Mutating a nanobody against HypA

The target was the bacterial hydrogenase maturation factor HypA.

Target sequence: MHEVSIAMGLIKMLEDETKKHGASRVTQVNVRIGELSACVPDSLQFAFEVATEGTVAQGAELNIEVVPAKGRCGGCDIEFHVEDAIFLCPQCNQIVSEIISGRELELTNFEAE

Starting nanobody, numbered sequentially along the chain: QVQLVESGGGLVQAGGSLRLSCAASGFRFSTKWMHWYRQAPGKEREWVAAISGGGGSTHYADSVKGRFTISRDNAKNTVYLQMNSLKPEDTAVYYCNVEKLYLDGPSEDYWGQGTQVTVSA

The predicted pose of the binder on its target:
Amino acid sequence: MHEVSIAMGLIKMLEDETKKHGASRVTQVNVRIGELSACVPDSLQFAFEVATEGTVAQGAELNIEVVPAKGRCGGCDIEFHVEDAIFLCPQCNQIVSEIISGRELELTNFEAE
Amino acid sequence: QVQLVESGGGLVQAGGSLRLSCAASGFRFSTKWMHWYRQAPGKEREWVAAISGGGGSTHYADSVKGRFTISRDNAKNTVYLQMNSLKPEDTAVYYCNVEKLYLDGPSEDYWGQGTQVTVSA
């Protein structure tokens, strides 16, 4: 149900933005979804298709960019990919407190007419 | 860091023209809708025009349709507002705007400092 809530919020946002732009129909939607967001891309795709019926975004193409989860170890001064939400530095094996990417939930742009 | 810097404002007589520029940096300019807004003294800021990231889609407030043209140069990270047939009611500070839109929190709006346009009778 997380993906359904995201899709409904996305459509509300697109309605508001098309009003600001004086547009009436959305044709393409681009989003960035982080690996740590707990959002499953295929589930979001399905939820979007269902939720857009009767809206300005009906029939729009949804493109999802998945953003890798990355952490920074201050002690080793390195950046690394976070595997399976395991927040350990691969060099010093200390718990990482800084997450530099992977929590994104962004509407990056859209096309409308 | 997102930066928007407007220029090209000035004093012009009614019927005249001005071209505003907005230099942008600190974000993926070519993918973003860009906006012009304006604010006259004592009034709320109002939307003027919008252009899509690729420049293929443009939209205008009714009050400026046919007189203003929004355009962009993605190689220069710059958006423009060509203002023709200017009227005294076009007198305002003109602002360039871009938004970063988040699904899990408040959106972020970025504004330039504005450029003053004054149209004398």

All structures and binding outcomes described here were predicted by computer rather than measured.

The first variant carried L103F, in CDR3, and its predicted bond with HypA was far weaker than that of the template (the best design so far, here the starting nanobody). Leu103 had packed against HypA's Leu10, Met13, Leu105 and Glu106, pairing its backbone with that of Leu105. The variant could not be placed reliably, so overcrowding by the larger ring was only an inference.

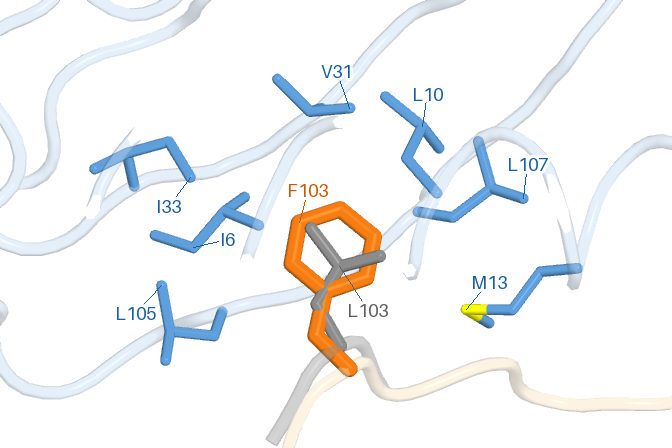
L103F near HypA's Leu10, Met13 and Leu105, with the old side chain gray, the new one orange and target residues blue. In every panel, a dashed line is a polar contact in that particular model; only those that persist from model to model count as bonds in the text.

With H59R in CDR2, HypA was predicted to be engaged less well than by the template. Arginine still lay against the target's His21 and Ala23, but lost the histidine's packing on Glu113 and its hydrogen bond to the His21 backbone. A compact ring seemed to suit this site better.

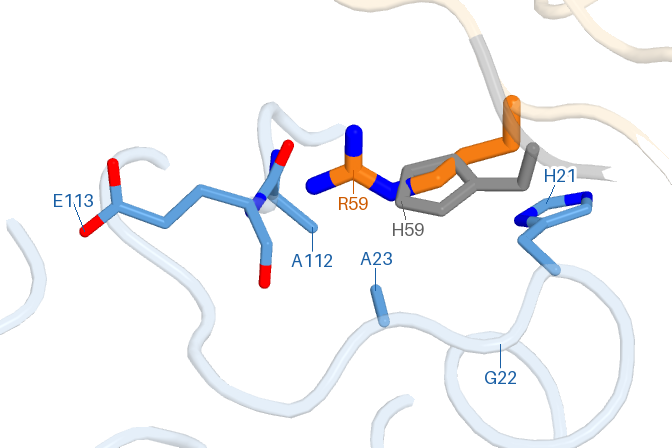
H59R beside the target's His21, Ala23 and Glu113.

K100R, in CDR3, was judged inconsequential for predicted binding. Lys100 had no lasting contact, whereas arginine formed a salt bridge with HypA's Glu106, as did the nanobody's Lys32. Such pairs may gain little when water competes for the charges. The template was retained.

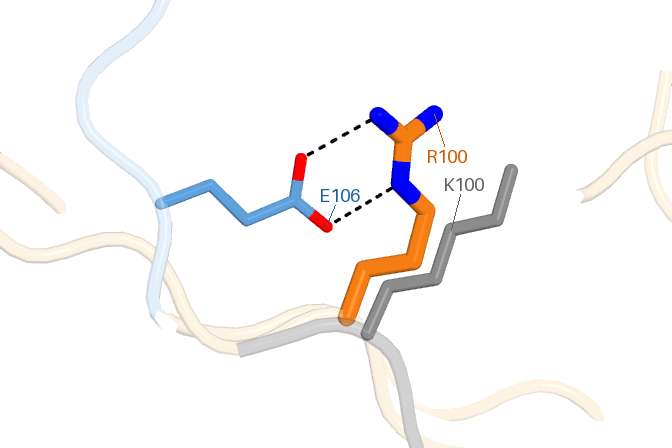
K100R with the target's Glu106.

According to the model, S57L in CDR2 probably lowered affinity greatly. Ser57 had hydrogen-bonded to the backbone of HypA's Ala112, and no dependable binding arrangement emerged with leucine. A small polar residue plausibly fitted this strand better than a bulky one without a hydroxyl.

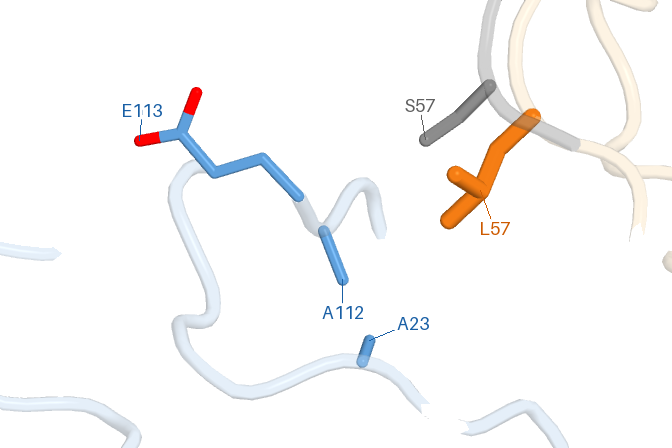
S57L near the target's Ala112 and Glu113.

The Y102D variant's predicted affinity sank far below the template's. Tyr102, in CDR3, had rested on HypA's Glu106. The new complex was too uncertain to interpret, but aspartate would both remove the ring and bring a negative charge near that glutamate.

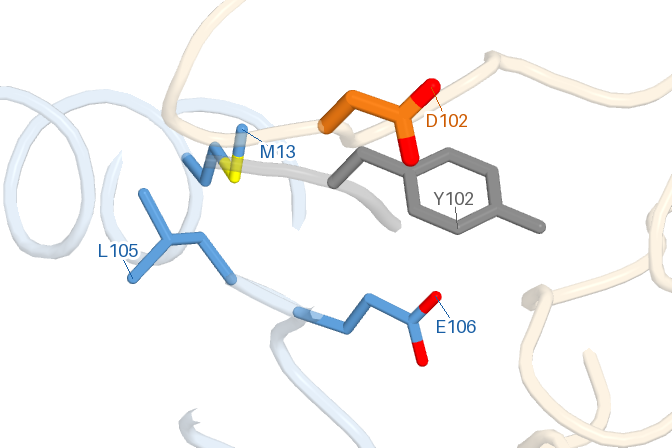
Y102D near the target's Leu105 and Glu106.

Predicted binding after Y102R was weaker. Despite its complementary charge, arginine lost the packing on HypA's Glu106 and only grazed Met13 and Leu105. Together, the two substitutions suggested that the tyrosine's flat surface mattered more than charge pairing.

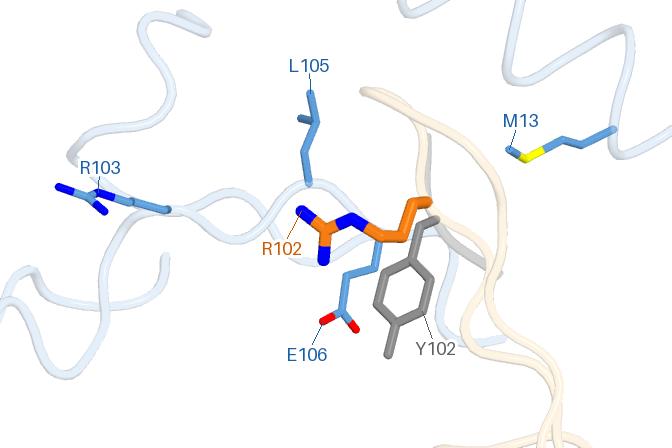
Y102R among the target's Met13, Leu105 and Glu106.

In the K32F variant, altered in CDR1, the modelled bond with HypA was weaker than in the template. Lysine had hydrogen-bonded to the backbone of the target's Thr108, whereas phenylalanine only packed against that residue. Hydrogen bonding to HypA's Asn109 also shifted from the nanobody's Thr31 to Trp33 and Gly53. Losing a polar group at position 32 may have been the cost.

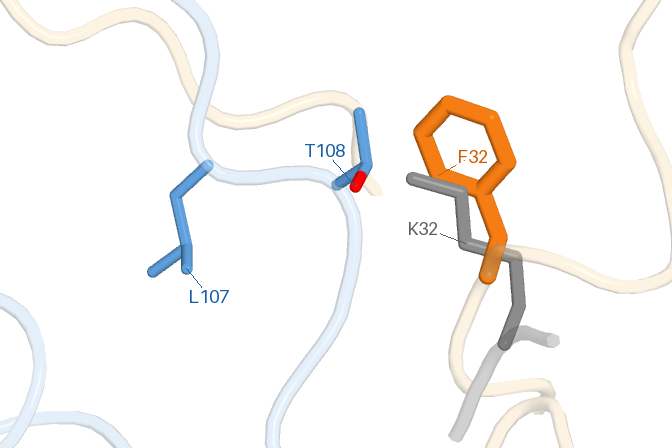
K32F beside the target's Leu107 and Thr108.

With L101M, L103F and D104N together in CDR3, predicted engagement was poorer than the template's. Leu101 had packed on HypA's Met13, Glu17 and Leu107, and Asp104 on Leu105, but the variant's contacts could not be established. L103F had been damaging alone and was a likely contributor; the effects of the other two remained unknown.

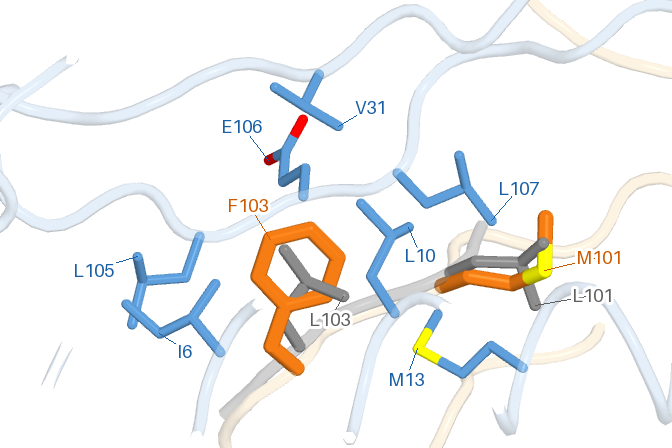
L103F and L101M near the target's Leu10, Met13, Leu105 and Leu107.

T31S, in CDR1, made little difference to predicted binding. The threonine's backbone hydrogen bond to HypA's Asn109 gave way to glancing contact with Thr108 and Asn109, suggesting that the interface did not depend on it. Threonine stayed.

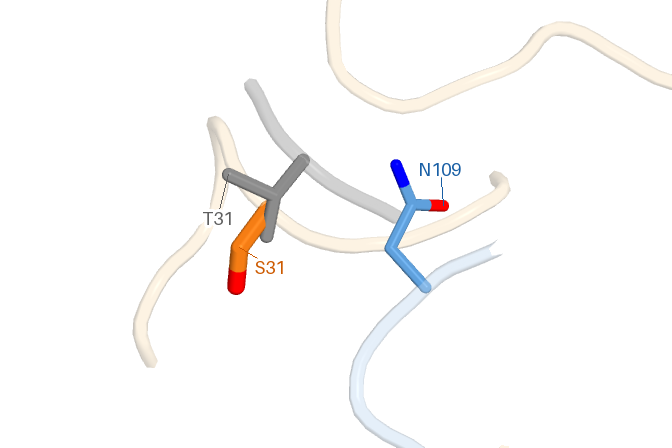
T31S with the target's Asn109.

In the model, S107M probably left affinity unchanged. Neither serine nor methionine at this CDR3 position held a persistent contact with HypA, so the added hydrophobic surface apparently went unused. The mutation was not kept.

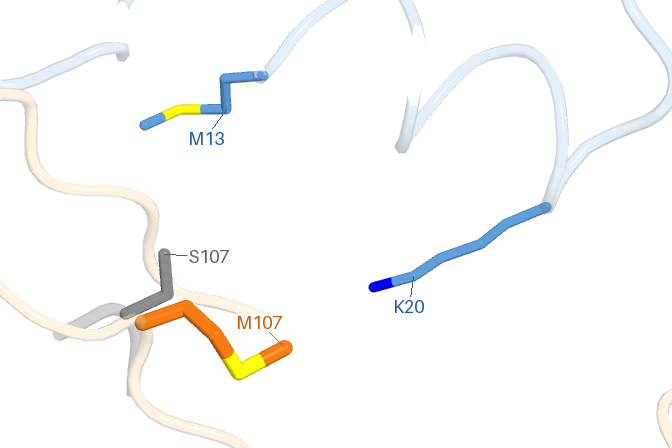
S107M with the target's Met13 and Lys20.

The predicted affinity of the variant combining K32Y, G54S and K100R rose above the template's. Tyr32 replaced the lysine's bond to the HypA backbone with packing on Glu106 and Thr108 and a hydrogen bond to Glu106, which phenylalanine could not have supplied. In CDR2, Ser54 hydrogen-bonded to the target's Glu111, where glycine had made no steady contact, and Arg100 again paired with Glu106.

Nearby, the nanobody's Trp33 took over hydrogen bonding to Asn109 from Thr31, which now packed on Thr108, while Leu103 left Glu106. K100R had been neutral alone, but no single mutation could be credited. This variant became the template.

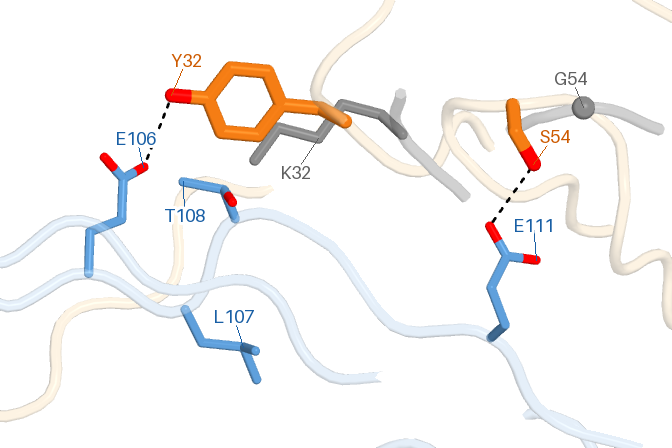
K32Y and G54S with the target's Glu106, Thr108 and Glu111.

Predicted binding after T58I, in CDR2, was stronger. Neither threonine nor isoleucine made steady contact with HypA, so the contacts did not explain the gain. Ile58 was carried forward in the new template.

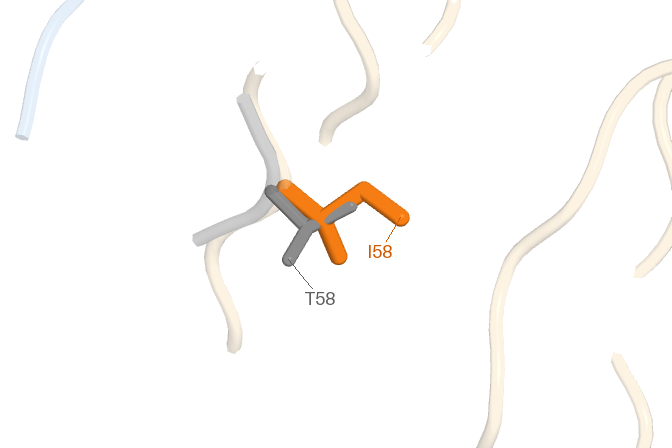
T58I, with no target residue close enough to be drawn.

In the variant with G56N, E99F and L101V, the computed bond with HypA was far weaker than in the template. Position 56, in CDR2, only brushed the target's Glu111 either way. In CDR3, Phe99 packed on HypA's Glu17, removing a like-charge pairing but also the salt bridge from Glu99 to Lys20. Val101 kept its backbone bond to the target's Leu107 but no longer reached Glu17, and the nanobody's Trp33 lost Asn109. The missing salt bridge and shorter side chain were plausible causes, though neither was tested alone.

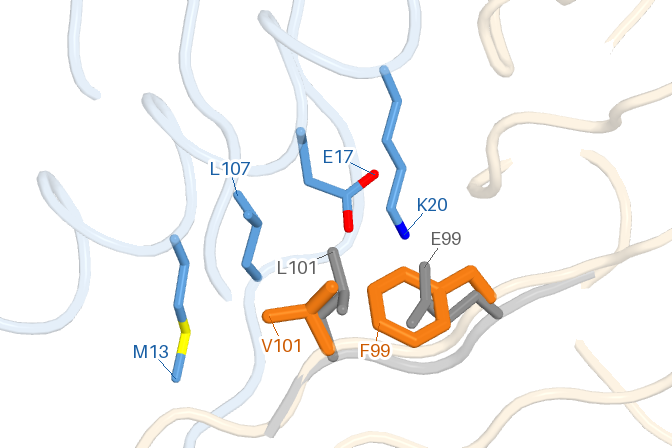
L101V and E99F near the target's Met13, Glu17, Lys20 and Leu107.

With L101Y in place, HypA was predicted to be held less well than by the template. Tyrosine preserved the leucine's contacts and added a hydrogen bond to the target's Glu17. Elsewhere, the nanobody's Leu103 gained packing on Ile6 and Glu106, Thr31 traded Thr108 for Asn109, and Trp33 lost Asn109. The contacts offered no clear cause, although leucine may simply have fitted best.

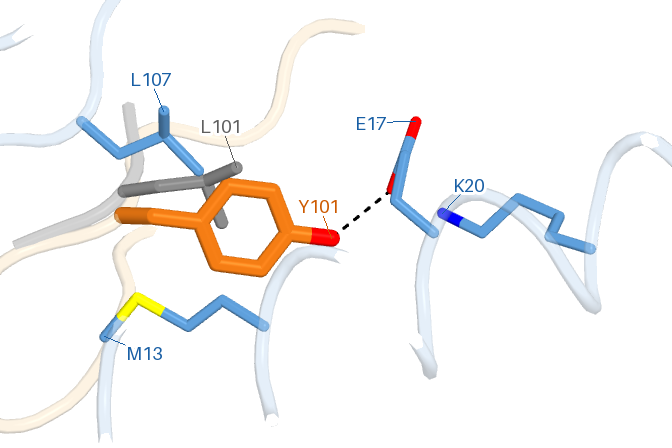
L101Y among the target's Met13, Glu17 and Leu107.

A50P, in CDR2, was judged detrimental to predicted binding. Proline packed on HypA's His21 as alanine had, while the nanobody's His35 switched from packing on His21 to hydrogen bonding with it. Proline's rigid backbone may have distorted this cradle.

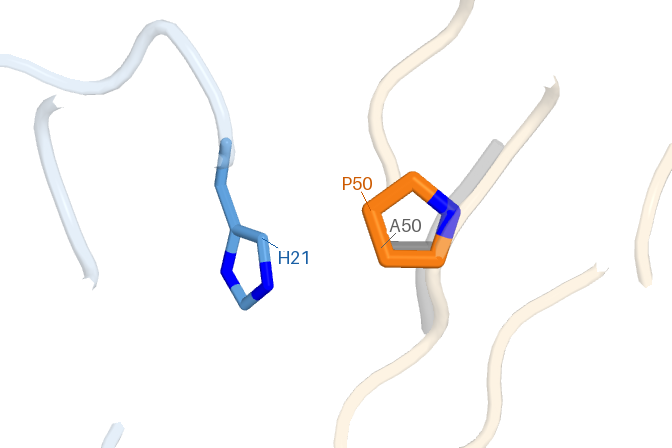
A50P beside the target's His21.

According to the model, T31D probably boosted affinity. Aspartate gave up the threonine's packing on HypA's Thr108 and formed a backbone-to-backbone hydrogen bond with Asn109, which the nanobody's Trp33 released. It also lay near the target's like-charged Glu65. The backbone pairing may have helped, but it had also appeared with L101Y, so the explanation was incomplete. This variant became the template.

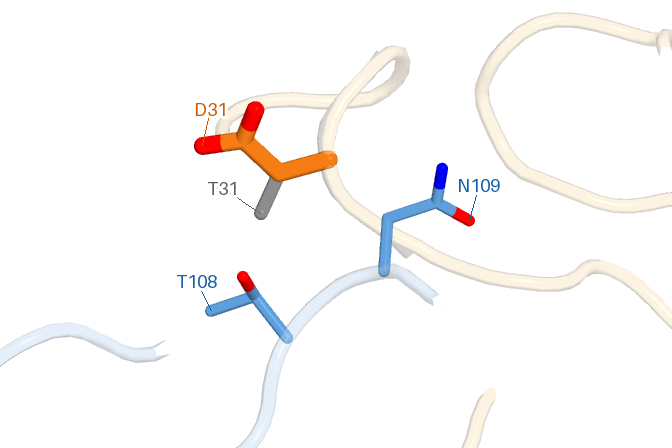
T31D with the target's Thr108 and Asn109.

The D31E variant's predicted affinity stayed about level with the template's. Glutamate retained the backbone bond to HypA's Asn109 and remained near Glu65, while the nanobody's Arg28 gained packing on the target's Arg32. Side-chain length seemed to matter little, and aspartate was kept.

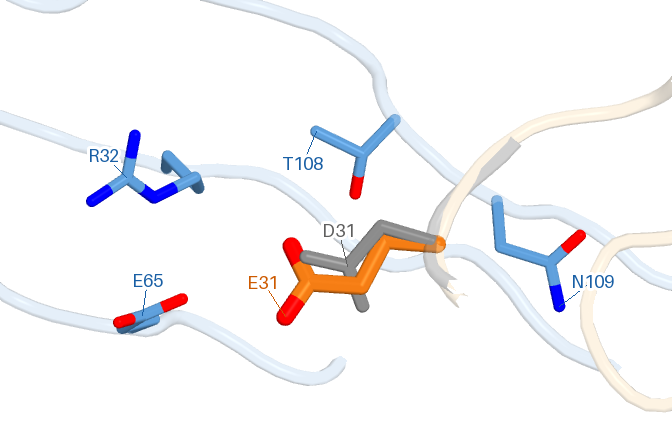
D31E with the target's Arg32, Glu65 and Asn109.

The best design therefore carried T31D, K32Y, G54S, T58I and K100R. It was predicted to bind far better than the starting nanobody, through a confidently modelled interface.

Final sequence: QVQLVESGGGLVQAGGSLRLSCAASGFRFSDYWMHWYRQAPGKEREWVAAISGSGGSIHYADSVKGRFTISRDNAKNTVYLQMNSLKPEDTAVYYCNVERLYLDGPSEDYWGQGTQVTVSA

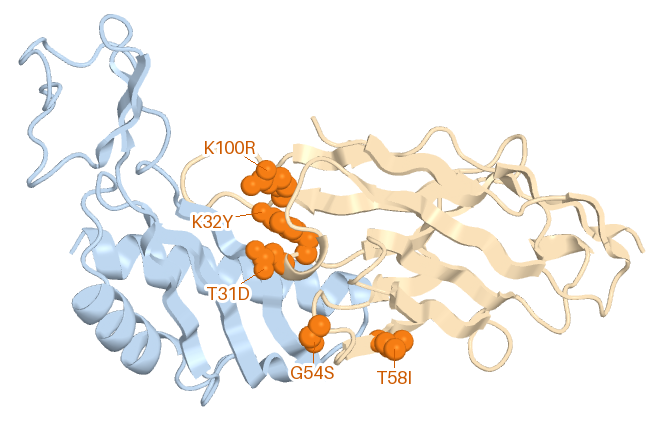
The final complex, with HypA pale blue, the nanobody pale orange and side chains that differ from the start as orange spheres.

Overall, the predictions favored a binder that followed HypA's strand from Leu105 to Glu113 while covering the helix from Leu10 to His21. Leucines at nanobody positions 101 and 103 did both, packing on the helix and pairing their backbones with the strand. The nanobody's Trp33, His35, Trp47, Ala50 and His59 surrounded the target's His21, and Glu99 paired with its Lys20.

Along the strand, the favored binder offered Tyr102, Tyr32 and Arg100 to HypA's Glu106, and small hydroxyl-bearing residues at 52, 54 and 57 to Glu111. An acidic residue at 31 and isoleucine at 58 were also favored, for less clear reasons.

The predictions argued against aromatic rings at binder positions 101 and 103, charged replacements for Tyr102, phenylalanine at 32, proline at 50, leucine at 57 and arginine at 59. Preserving close fit appeared to matter more than adding bulk or an isolated salt bridge.